The starting design is a 77-residue minibinder that rests its second and fourth helices against a MaoC-like domain-containing protein from Chloroflexota.

Target sequence: MAAWADDVYVGKYLGRHEYVADAEMIARYIEATRDANPWYTGPSPLGGPVAPALLLHSEQYAFRLRDWYLPNLYGNLHIRQEWELFRAVPVGTRLWTHGMVVDRYVRKDRDVVVLEFCVFNGEDVMVARGRCHQSFLLDVPEGREVVGRDQGARRSARREEPADEPLEVLEPVRKVADLELCMAFSGPKRNYHNDPEEARKLGFPDVVVQGTLSTVFISEMLTNRFGLGWLAGGRMSLNLVNVLWGGEAVTARGVIRAVTPEGRRRRAHLDVWTEKDDGTKTIAGTASALLA

Starting binder: MKRRKYDIDDFIEFFDELAKEYDDPERALELAVGKFIKKGGSIDDAEEVEKLREFLEDKGLSEYFLFLFAFLAYSGR

In silico complex, binder last:
Amino acid sequence: MAAWADDVYVGKYLGRHEYVADAEMIARYIEATRDANPWYTGPSPLGGPVAPALLLHSEQYAFRLRDWYLPNLYGNLHIRQEWELFRAVPVGTRLWTHGMVVDRYVRKDRDVVVLEFCVFNGEDVMVARGRCHQSFLLDVPEGREVVGRDQGARRSARREEPADEPLEVLEPVRKVADLELCMAFSGPKRNYHNDPEEARKLGFPDVVVQGTLSTVFISEMLTNRFGLGWLAGGRMSLNLVNVLWGGEAVTARGVIRAVTPEGRRRRAHLDVWTEKDDGTKTIAGTASALLA
Amino acid sequence: MKRRKYDIDDFIEFFDELAKEYDDPERALELAVGKFIKKGGSIDDAEEVEKLREFLEDKGLSEYFLFLFAFLAYSGR
């Protein structure tokens, strides 16, 4: 085991870094997600343009990888992502992100590192808080595939029992994760999220679409339905349960299961997921947002 | 209300013990944070937050205040 793997411990501060959520950053997000919500470039309920809720969708990779990313690269998978969204972010806002290792544990054949991010604006107000759960194989079967192309299809064949009728079914968001989109989202450097040969080196049979891209599709769906109630009140907890392969289509779906009071407002509670055309879920989880 | 949980005074005690072991005060601070989180500690009120600020200032670690406030005062989300 590499010595620096033992130096990834609960409480480890990853530092901070600064952004300006400017028009150029927003334009890159729009291109890399194919989300052209008019609020991102024109008028919004805040007056001027507003940043997408998950502008910082892959914030874990802004921190120095040696500080938290374990040395075994073979077959590694992002398994869970969580966000709380407190304030909408006008385009042009200065942001600071602080990161920390908040948990580390072993489950089955994987070592898991959990990072938490706290995002602040220039008035020292927390605008978002997120967690990333990244897993790493304990044993490396070098030269062998560690995740099969059809593995998710077998798992999804076990159907869940139907739930009660939902209060509302959301308008879905469908995307095709072609290699051009994968490169726009996870490039410009070649890696296992955008280059088949790089994926094979790490034990995957094909390009692994970066899991945070699908979380953005869920956020797009929730922004379309809830607007500011998502941007400034949204919460989500997502499990990445099957790999989306390069070139596949994926659809974000959601249903409102319950509405509860929250002070003078109401909160919608949702089941949310992403699925392939054959019904295989790639993400499953929950979300909530404030109603108007 | 008094809670039988780990509070700001326990956090400071964790730091003081770890600082005997580690030359780097930033490392000792991080390990104290980790221990505090693992034990379910929390910083619950303005008095404890002010004590955290004063403690960090005394140790020359004031730049960590916003970070620790964010992670320790809101850790029970």
């Amino acid at each position: 085991m590499a010595a620096w793997a033992d130096d990834v411990y609960v409480g480890k501060y990853l530092g901070r870094h600064e952004y300006v959520a400017d028009a150029e950053m927003i334009a890159r997000y729009i291109e890399a997600t194919r989300d052209a919500n008019p609020w991102y470039t024109g008028p919004s309920p805040l007056g001027g343009p507003v940043a997408p809720a998950l502008l910082l969708h892959s914030e874990q990779y802004a921190f120095r990888l040696r500080d938290w990313y374990l040395p075994n690269l073979y077959g590694n998978l992002h398994i869970r992502q969580e966000w709380e969204l407190f304030r909408a972010v006008p385009v042009g806002t200065r942001l600071w992100t602080h990161g920390m290792v908040v948990d580390r544990y072993v489950r089955k054949d994987r070592d898991v590192v959990v990072l938490e991010f706290c995002v602040f604006n220039g008035e020292d107000v927390m605008v978002a808080r997120g967690r990333c759960h990244q897993s790493f194989l304990l044993d490396v079967p070098e030269g062998r595939e560690v995740v099969g192309r059809d593995q998710g299809a077998r798992r999804s064949a076990r159907r869940e029992e139907p739930a009660d009728e939902p209060l509302e079914v959301l308008e879905p968001v469908r995307k095709v994760a072609d290699l051009e989109l994968c490169m726009a989202f996870s490039g410009p450097k070649r890696n296992y999220h955008n280059d088949p040969e790089e994926a094979r080196k790490l034990g995957f049979p094909d390009v692994v679409v970066q899991g945070t891209l699908s979380t953005v599709f869920i956020s797009e769906m929730l922004t379309n339905r809830f607007g500011l109630g998502w941007l400034a009140g949204g919460r989500m907890s997502l499990n990445l349960v099957n790999v989306l392969w390069g070139g596949e289509a994926v659809t974000a779906r959601g249903v409102i299961r319950a509405v509860t009071p929250e002070g003078r407002r109401r909160r919608a509670h949702l089941d949310v997921w992403t699925e392939k055309d054959d019904g295989t879920k790639t993400i499953a989880g929950t979300a909530s947002a404030l109603l108007a | 209300m008094k809670r039988r949980k780990y509070d700001i005074d326990d956090f400071i005690e964790f730091f003081d013990e770890l600082a005997k072991e580690y030359d780097d005060p930033e490392r000792a601070l991080e390990l104290a944070v980790g221990k505090f989180i693992k034990k379910g500690g929390s910083i619950d009120d303005a008095e404890e937050v002010e004590k955290l600020r004063e403690f960090l200032e005394d140790k020359g670690l004031s730049e960590y205040f916003l970070f620790l406030f964010a992670f320790l005062a809101y850790s029970g989300r």

Helix 2 follows the target loop from Tyr9 to Tyr13, while helix 4 covers strands bearing the target's His98, Met100 and Glu116. Every structure and outcome here is computed, and none comes from a binding measurement. Each step makes substitutions in the binder, starting from the best design so far.

## Step 1: Position 62

Problem: Ser62, in helix 4, has no stable contact with the target. What does p.Ser62Pro do?

Solution: Predicted binding is essentially unchanged, so serine stays. Proline makes no lasting contact either, and binder Tyr64 loses touch with target Tyr13 at little apparent cost.

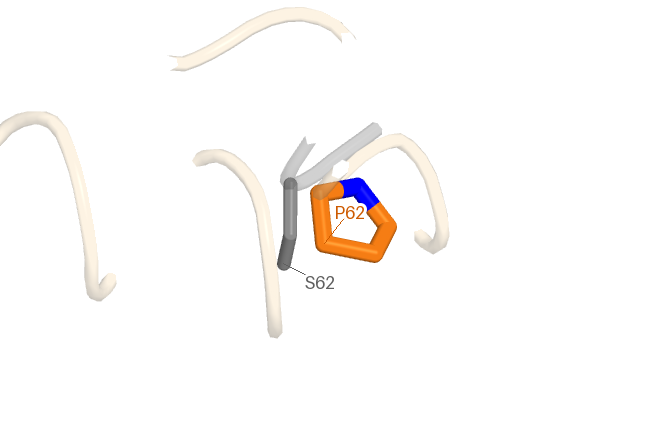
The site of p.Ser62Pro, with the old side chain gray and the new one orange; target residues, otherwise blue, are too distant to appear. Each close-up shows one of several predicted models, with close polar atoms joined by dashes; the text goes by what most predictions agree on, which may be fewer bonds.

## Step 2: Position 66

Problem: Leu66, in helix 4, grazes the target's His98 and Asp124. How does p.Leu66Thr fare?

Solution: Predicted affinity rises, and the substitution is kept. Threonine only brushes His98, so the contacts offer no clear explanation, though a smaller, polar residue may suit this edge.

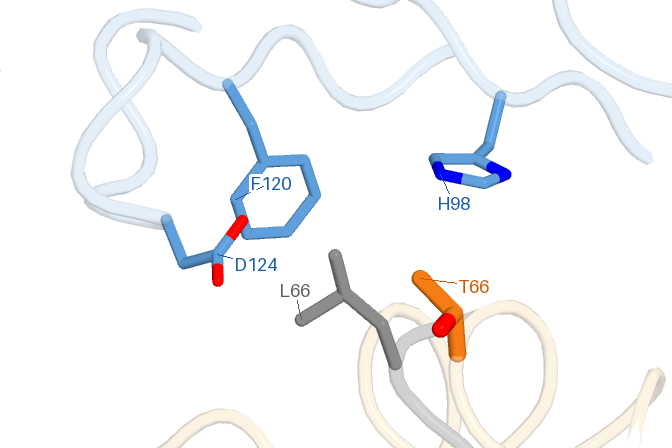
The p.Leu66Thr substitution beside target His98, Phe120 and Asp124.

## Step 3: Position 30

Problem: Glu30, in helix 2, lies against target Tyr9, Gly11, Lys12 and Tyr13, hydrogen bonding to Tyr9 and the Tyr13 backbone. What follows from p.Glu30Ser?

Solution: Predicted affinity falls sharply, and glutamate stays. Serine bonds to the Gly11 and Tyr13 backbone and touches Lys12, but loses Tyr9, which probably accounts for the cost here.

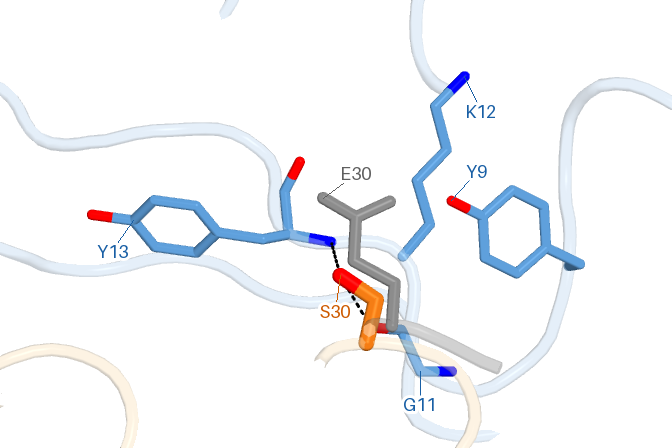
The p.Glu30Ser substitution against target Tyr9, Gly11, Lys12 and Tyr13.

## Step 4: Positions 27, 30 and 75

Problem: Binder Arg27 forms a salt bridge with target Asp7 and touches Tyr9. Binder Glu30 holds the target loop, and Ser75, in the tail, has no regular partner. What about p.Arg27Lys, p.Glu30Ser and p.Ser75Arg together?

Solution: The calculation disfavors the trio, which is dropped. Lys27 keeps Tyr9 but loses Asp7, and Ser30 bonds only to the target's Gly11 backbone. These losses seem to outweigh a new salt bridge from Arg75 to target Glu116.

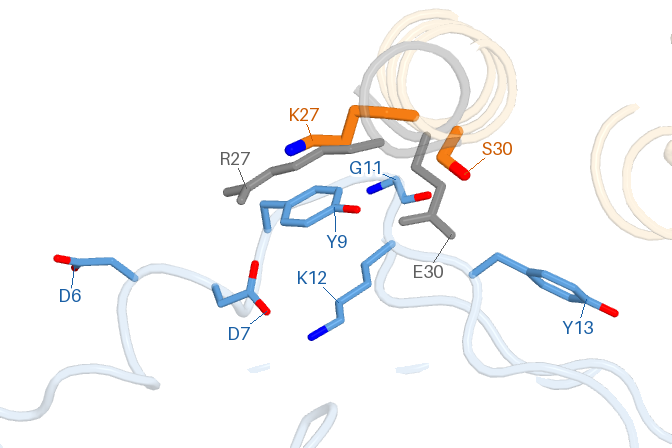
The p.Glu30Ser and p.Arg27Lys substitutions near target Asp7, Tyr9 and Tyr13.

## Step 5: Positions 28 and 30

Problem: In helix 2, Ala28 makes no consistent target contact, while Glu30 grips the loop. How does p.Ala28Val combine with p.Glu30Ser?

Solution: Predicted binding is greatly reduced, and both are discarded. The binder cannot be placed reliably, leaving no contacts to interpret.

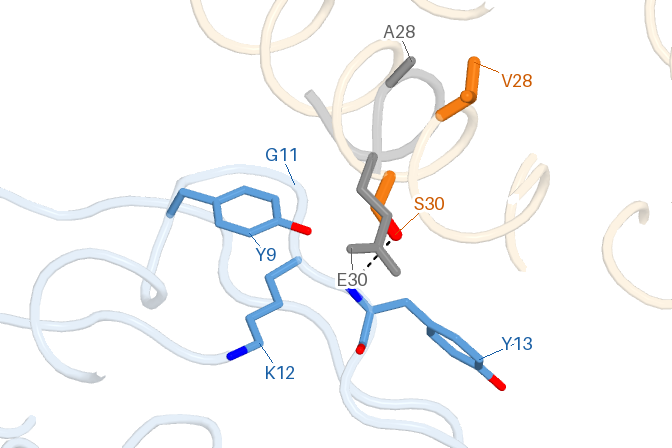
The p.Glu30Ser and p.Ala28Val substitutions with target Tyr9, Gly11, Lys12 and Tyr13.

## Step 6: Positions 30 and 64

Problem: Binder Glu30 and Tyr64 both touch target Tyr13. What happens with p.Glu30Ser and p.Tyr64Leu?

Solution: This variant is predicted to bind far more weakly and is set aside. Its modelled placement is too uncertain to reveal either substitution's role.

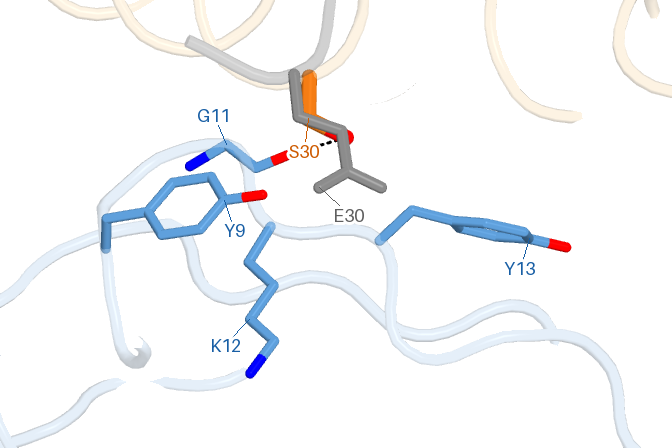
The p.Glu30Ser site facing target Tyr9, Gly11, Lys12 and Tyr13.

## Step 7: Positions 26, 71 and 75

Problem: Binder Phe71 covers target His98, Gly99, Met100, Glu116 and Cys118, whereas binder Glu26 and Ser75 lack stable partners. What do p.Glu26Val, p.Phe71Leu and p.Ser75Arg do?

Solution: Predicted binding is improved, and all three carry forward. The binder shifts: Leu71 touches Met100 and Glu116, while its helix neighbor Phe67 takes over His98 and Gly99. Arg75 forms a salt bridge with Glu116, despite the target's positive Arg131 nearby, and Val26 has no lasting contact. Repacking and charge pairing may both help, but their effects cannot be separated.

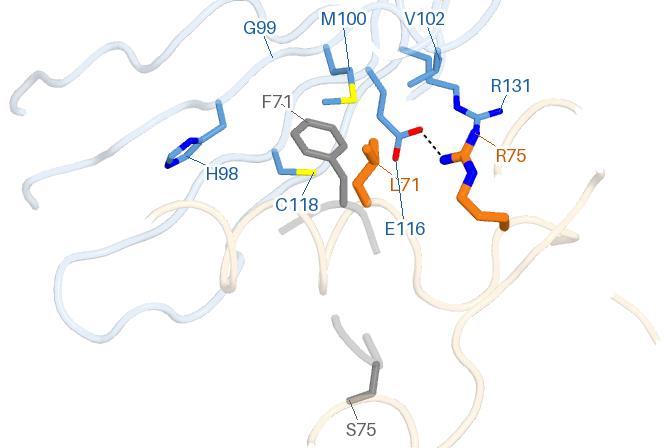
The p.Phe71Leu and p.Ser75Arg substitutions near target His98, Met100, Glu116 and Arg131.

## Step 8: Positions 35 and 64

Problem: Lys35, in helix 2, has no regular target partner, and binder Tyr64 leans on target Tyr13. How do p.Lys35Glu and p.Tyr64Leu fare?

Solution: The pair is favored by the calculation and retained. Leu64 still meets Tyr13, suggesting that this contact needs no aromatic ring from the binder, and binder Phe67 gains target Phe120. Glu35 stays unengaged, although its reversed charge could matter at a distance.

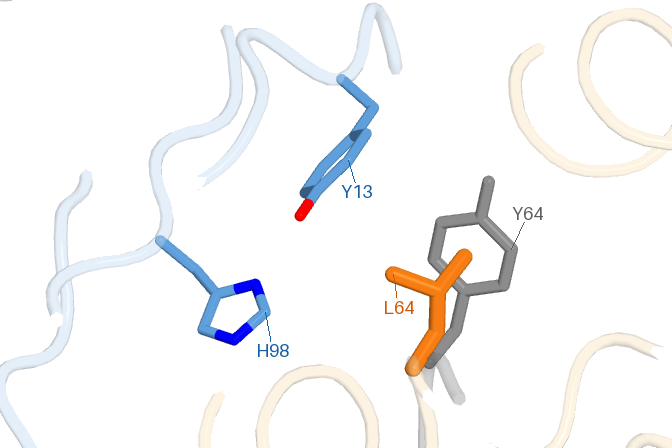
The p.Tyr64Leu substitution beside target Tyr13 and His98.

## Step 9: Position 38

Problem: Lys38, in helix 2, rests against target Val10. What is the effect of p.Lys38Ala?

Solution: It is predicted to weaken binding, so lysine stays. Alanine loses Val10, suggesting that lysine's long hydrocarbon stem supplies useful nonpolar contact.

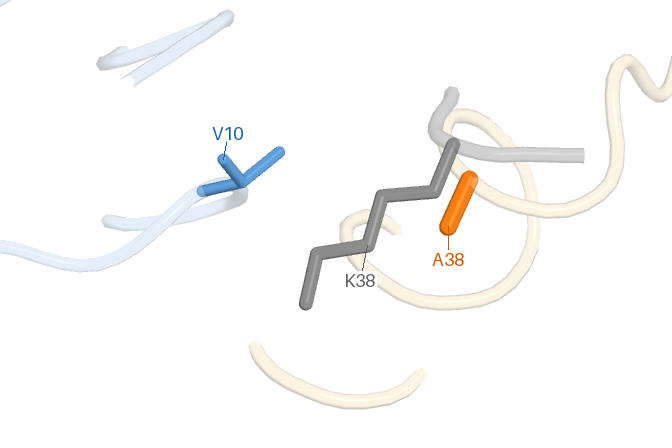
The p.Lys38Ala substitution next to target Val10.

## Step 10: Positions 30 and 77

Problem: Binder Glu30 still bonds to target Tyr9 and Tyr13, and the binder's terminal Arg77 now has no stable contact. What about p.Glu30Tyr with p.Arg77Asp?

Solution: Predicted affinity falls steeply, and neither is kept. No trustworthy arrangement emerges. Tyrosine might crowd the loop, but the tail's charge reversal could also contribute.

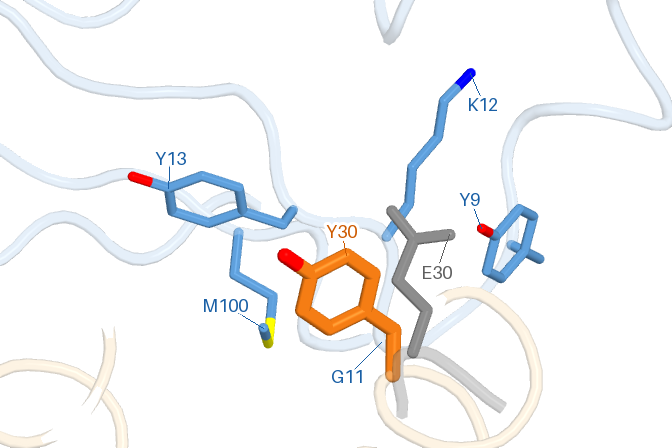
The p.Glu30Tyr substitution among target Tyr9, Gly11, Lys12, Tyr13 and Met100.

## Step 11: Positions 30 and 69

Problem: Binder Glu30 retains its loop contacts, while Phe69, in helix 4, has no consistent partner. What comes of p.Glu30Ser with p.Phe69Lys?

Solution: The design is predicted to bind more tightly and becomes the best design so far. Ser30 bonds to the backbone of target Gly11 and Tyr13 and touches Lys12 and, unlike in step 3, Tyr9. Binder Val26 now reaches Tyr13, while Lys69 remains unengaged. The intervening substitutions may have positioned helix 2 to suit serine, though the gain could also come from Lys69.

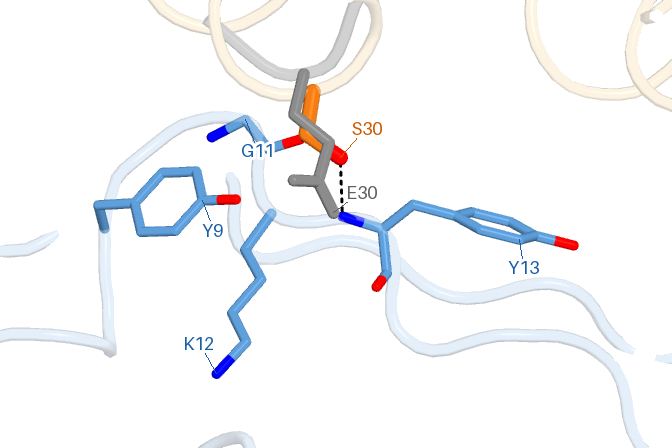
The p.Glu30Ser substitution alongside target Tyr9, Gly11, Lys12 and Tyr13.

## Step 12: Positions 11 and 33

Problem: Binder Phe11, in helix 1, has no lasting target contact, and Val33, in helix 2, touches target Met100. What do p.Phe11Leu and p.Val33Thr change?

Solution: Predicted binding is about the same, and neither is adopted. Threonine, similar in shape to valine, preserves the Met100 contact, and Leu11 stays off the interface.

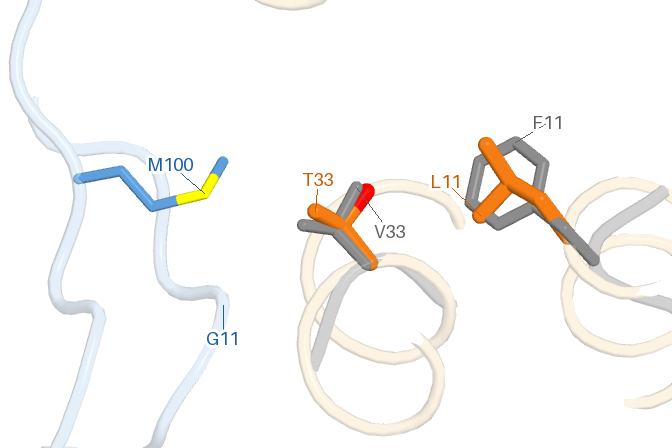
The p.Val33Thr and p.Phe11Leu substitutions with target Gly11 and Met100.

## Step 13: Position 64

Problem: Binder Leu64 sits against target Tyr13. How does p.Leu64Phe compare?

Solution: Predicted binding is reduced, so leucine remains. Phenylalanine still touches Tyr13, but binder Val26 loses that residue, and Ser30 loses both its Tyr13 backbone bond and target Lys12. The bulkier ring may nudge the loop away from helix 2.

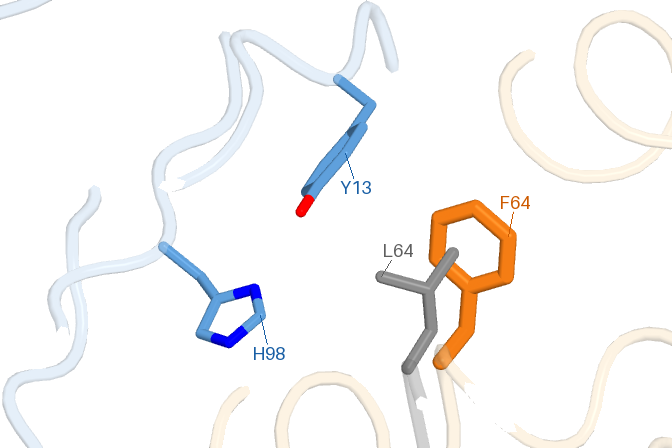
The p.Leu64Phe substitution beside target Tyr13 and His98.

## Step 14: Positions 37 and 71

Problem: Binder Ile37 contacts target Val10 and Val102, and binder Leu71 meets target Met100 and Glu116. What results from p.Ile37Ser and p.Leu71Asn?

Solution: The calculation strongly disfavors the pair, and it is dropped. Ser37 loses both valines, while Asn71 hydrogen bonds to Glu116 but leaves Met100. That bond probably cannot repay the lost hydrophobic packing, though neither substitution is tested alone.

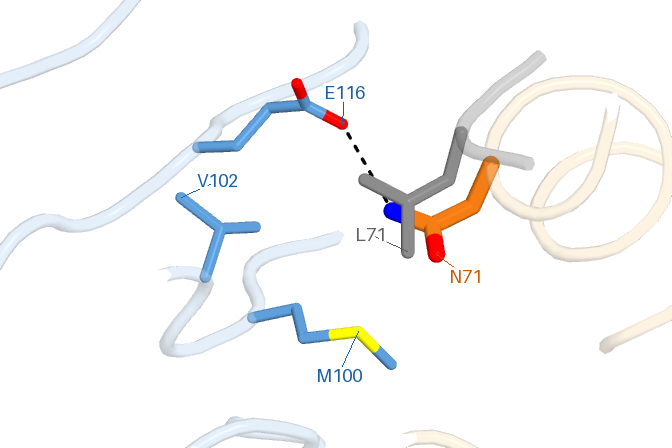
The p.Leu71Asn substitution near target Met100, Val102 and Glu116.

## What this target wants

The overall best design comes from step 11 and is predicted to bind far more tightly than the start. It carries p.Glu26Val, p.Glu30Ser, p.Lys35Glu, p.Tyr64Leu, p.Leu66Thr, p.Phe69Lys, p.Phe71Leu and p.Ser75Arg.

Final binder: MKRRKYDIDDFIEFFDELAKEYDDPVRALSLAVGEFIKKGGSIDDAEEVEKLREFLEDKGLSELFTFLKALLAYRGR

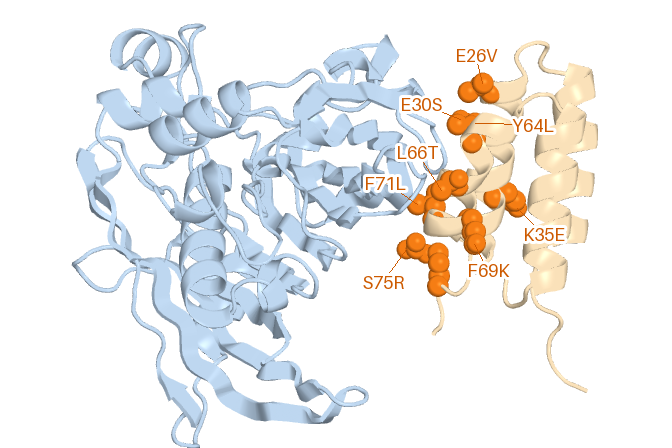
The final complex, with the target pale blue, the binder pale orange and side chains that differ from the start as orange spheres.

Along the target loop, the predictions favor a binder with Arg27 pairing with target Asp7, a long Lys38 reaching target Val10, and aliphatic Val26 and Leu64 against target Tyr13. Position 30 appears to need hydrogen bonds to the loop backbone plus contact with Tyr9. Glutamate supplies both, whereas serine is favored only in the final combination.

Over the strands, the favored design has hydrophobic Ile37, Phe67 and Leu71 around the target's Met100 and Val102, a small polar Thr66 at the edge, and Arg75 paired with target Glu116. The predictions argue against trimming binder position 38 to alanine, placing phenylalanine at 64, or making 37 and 71 polar together.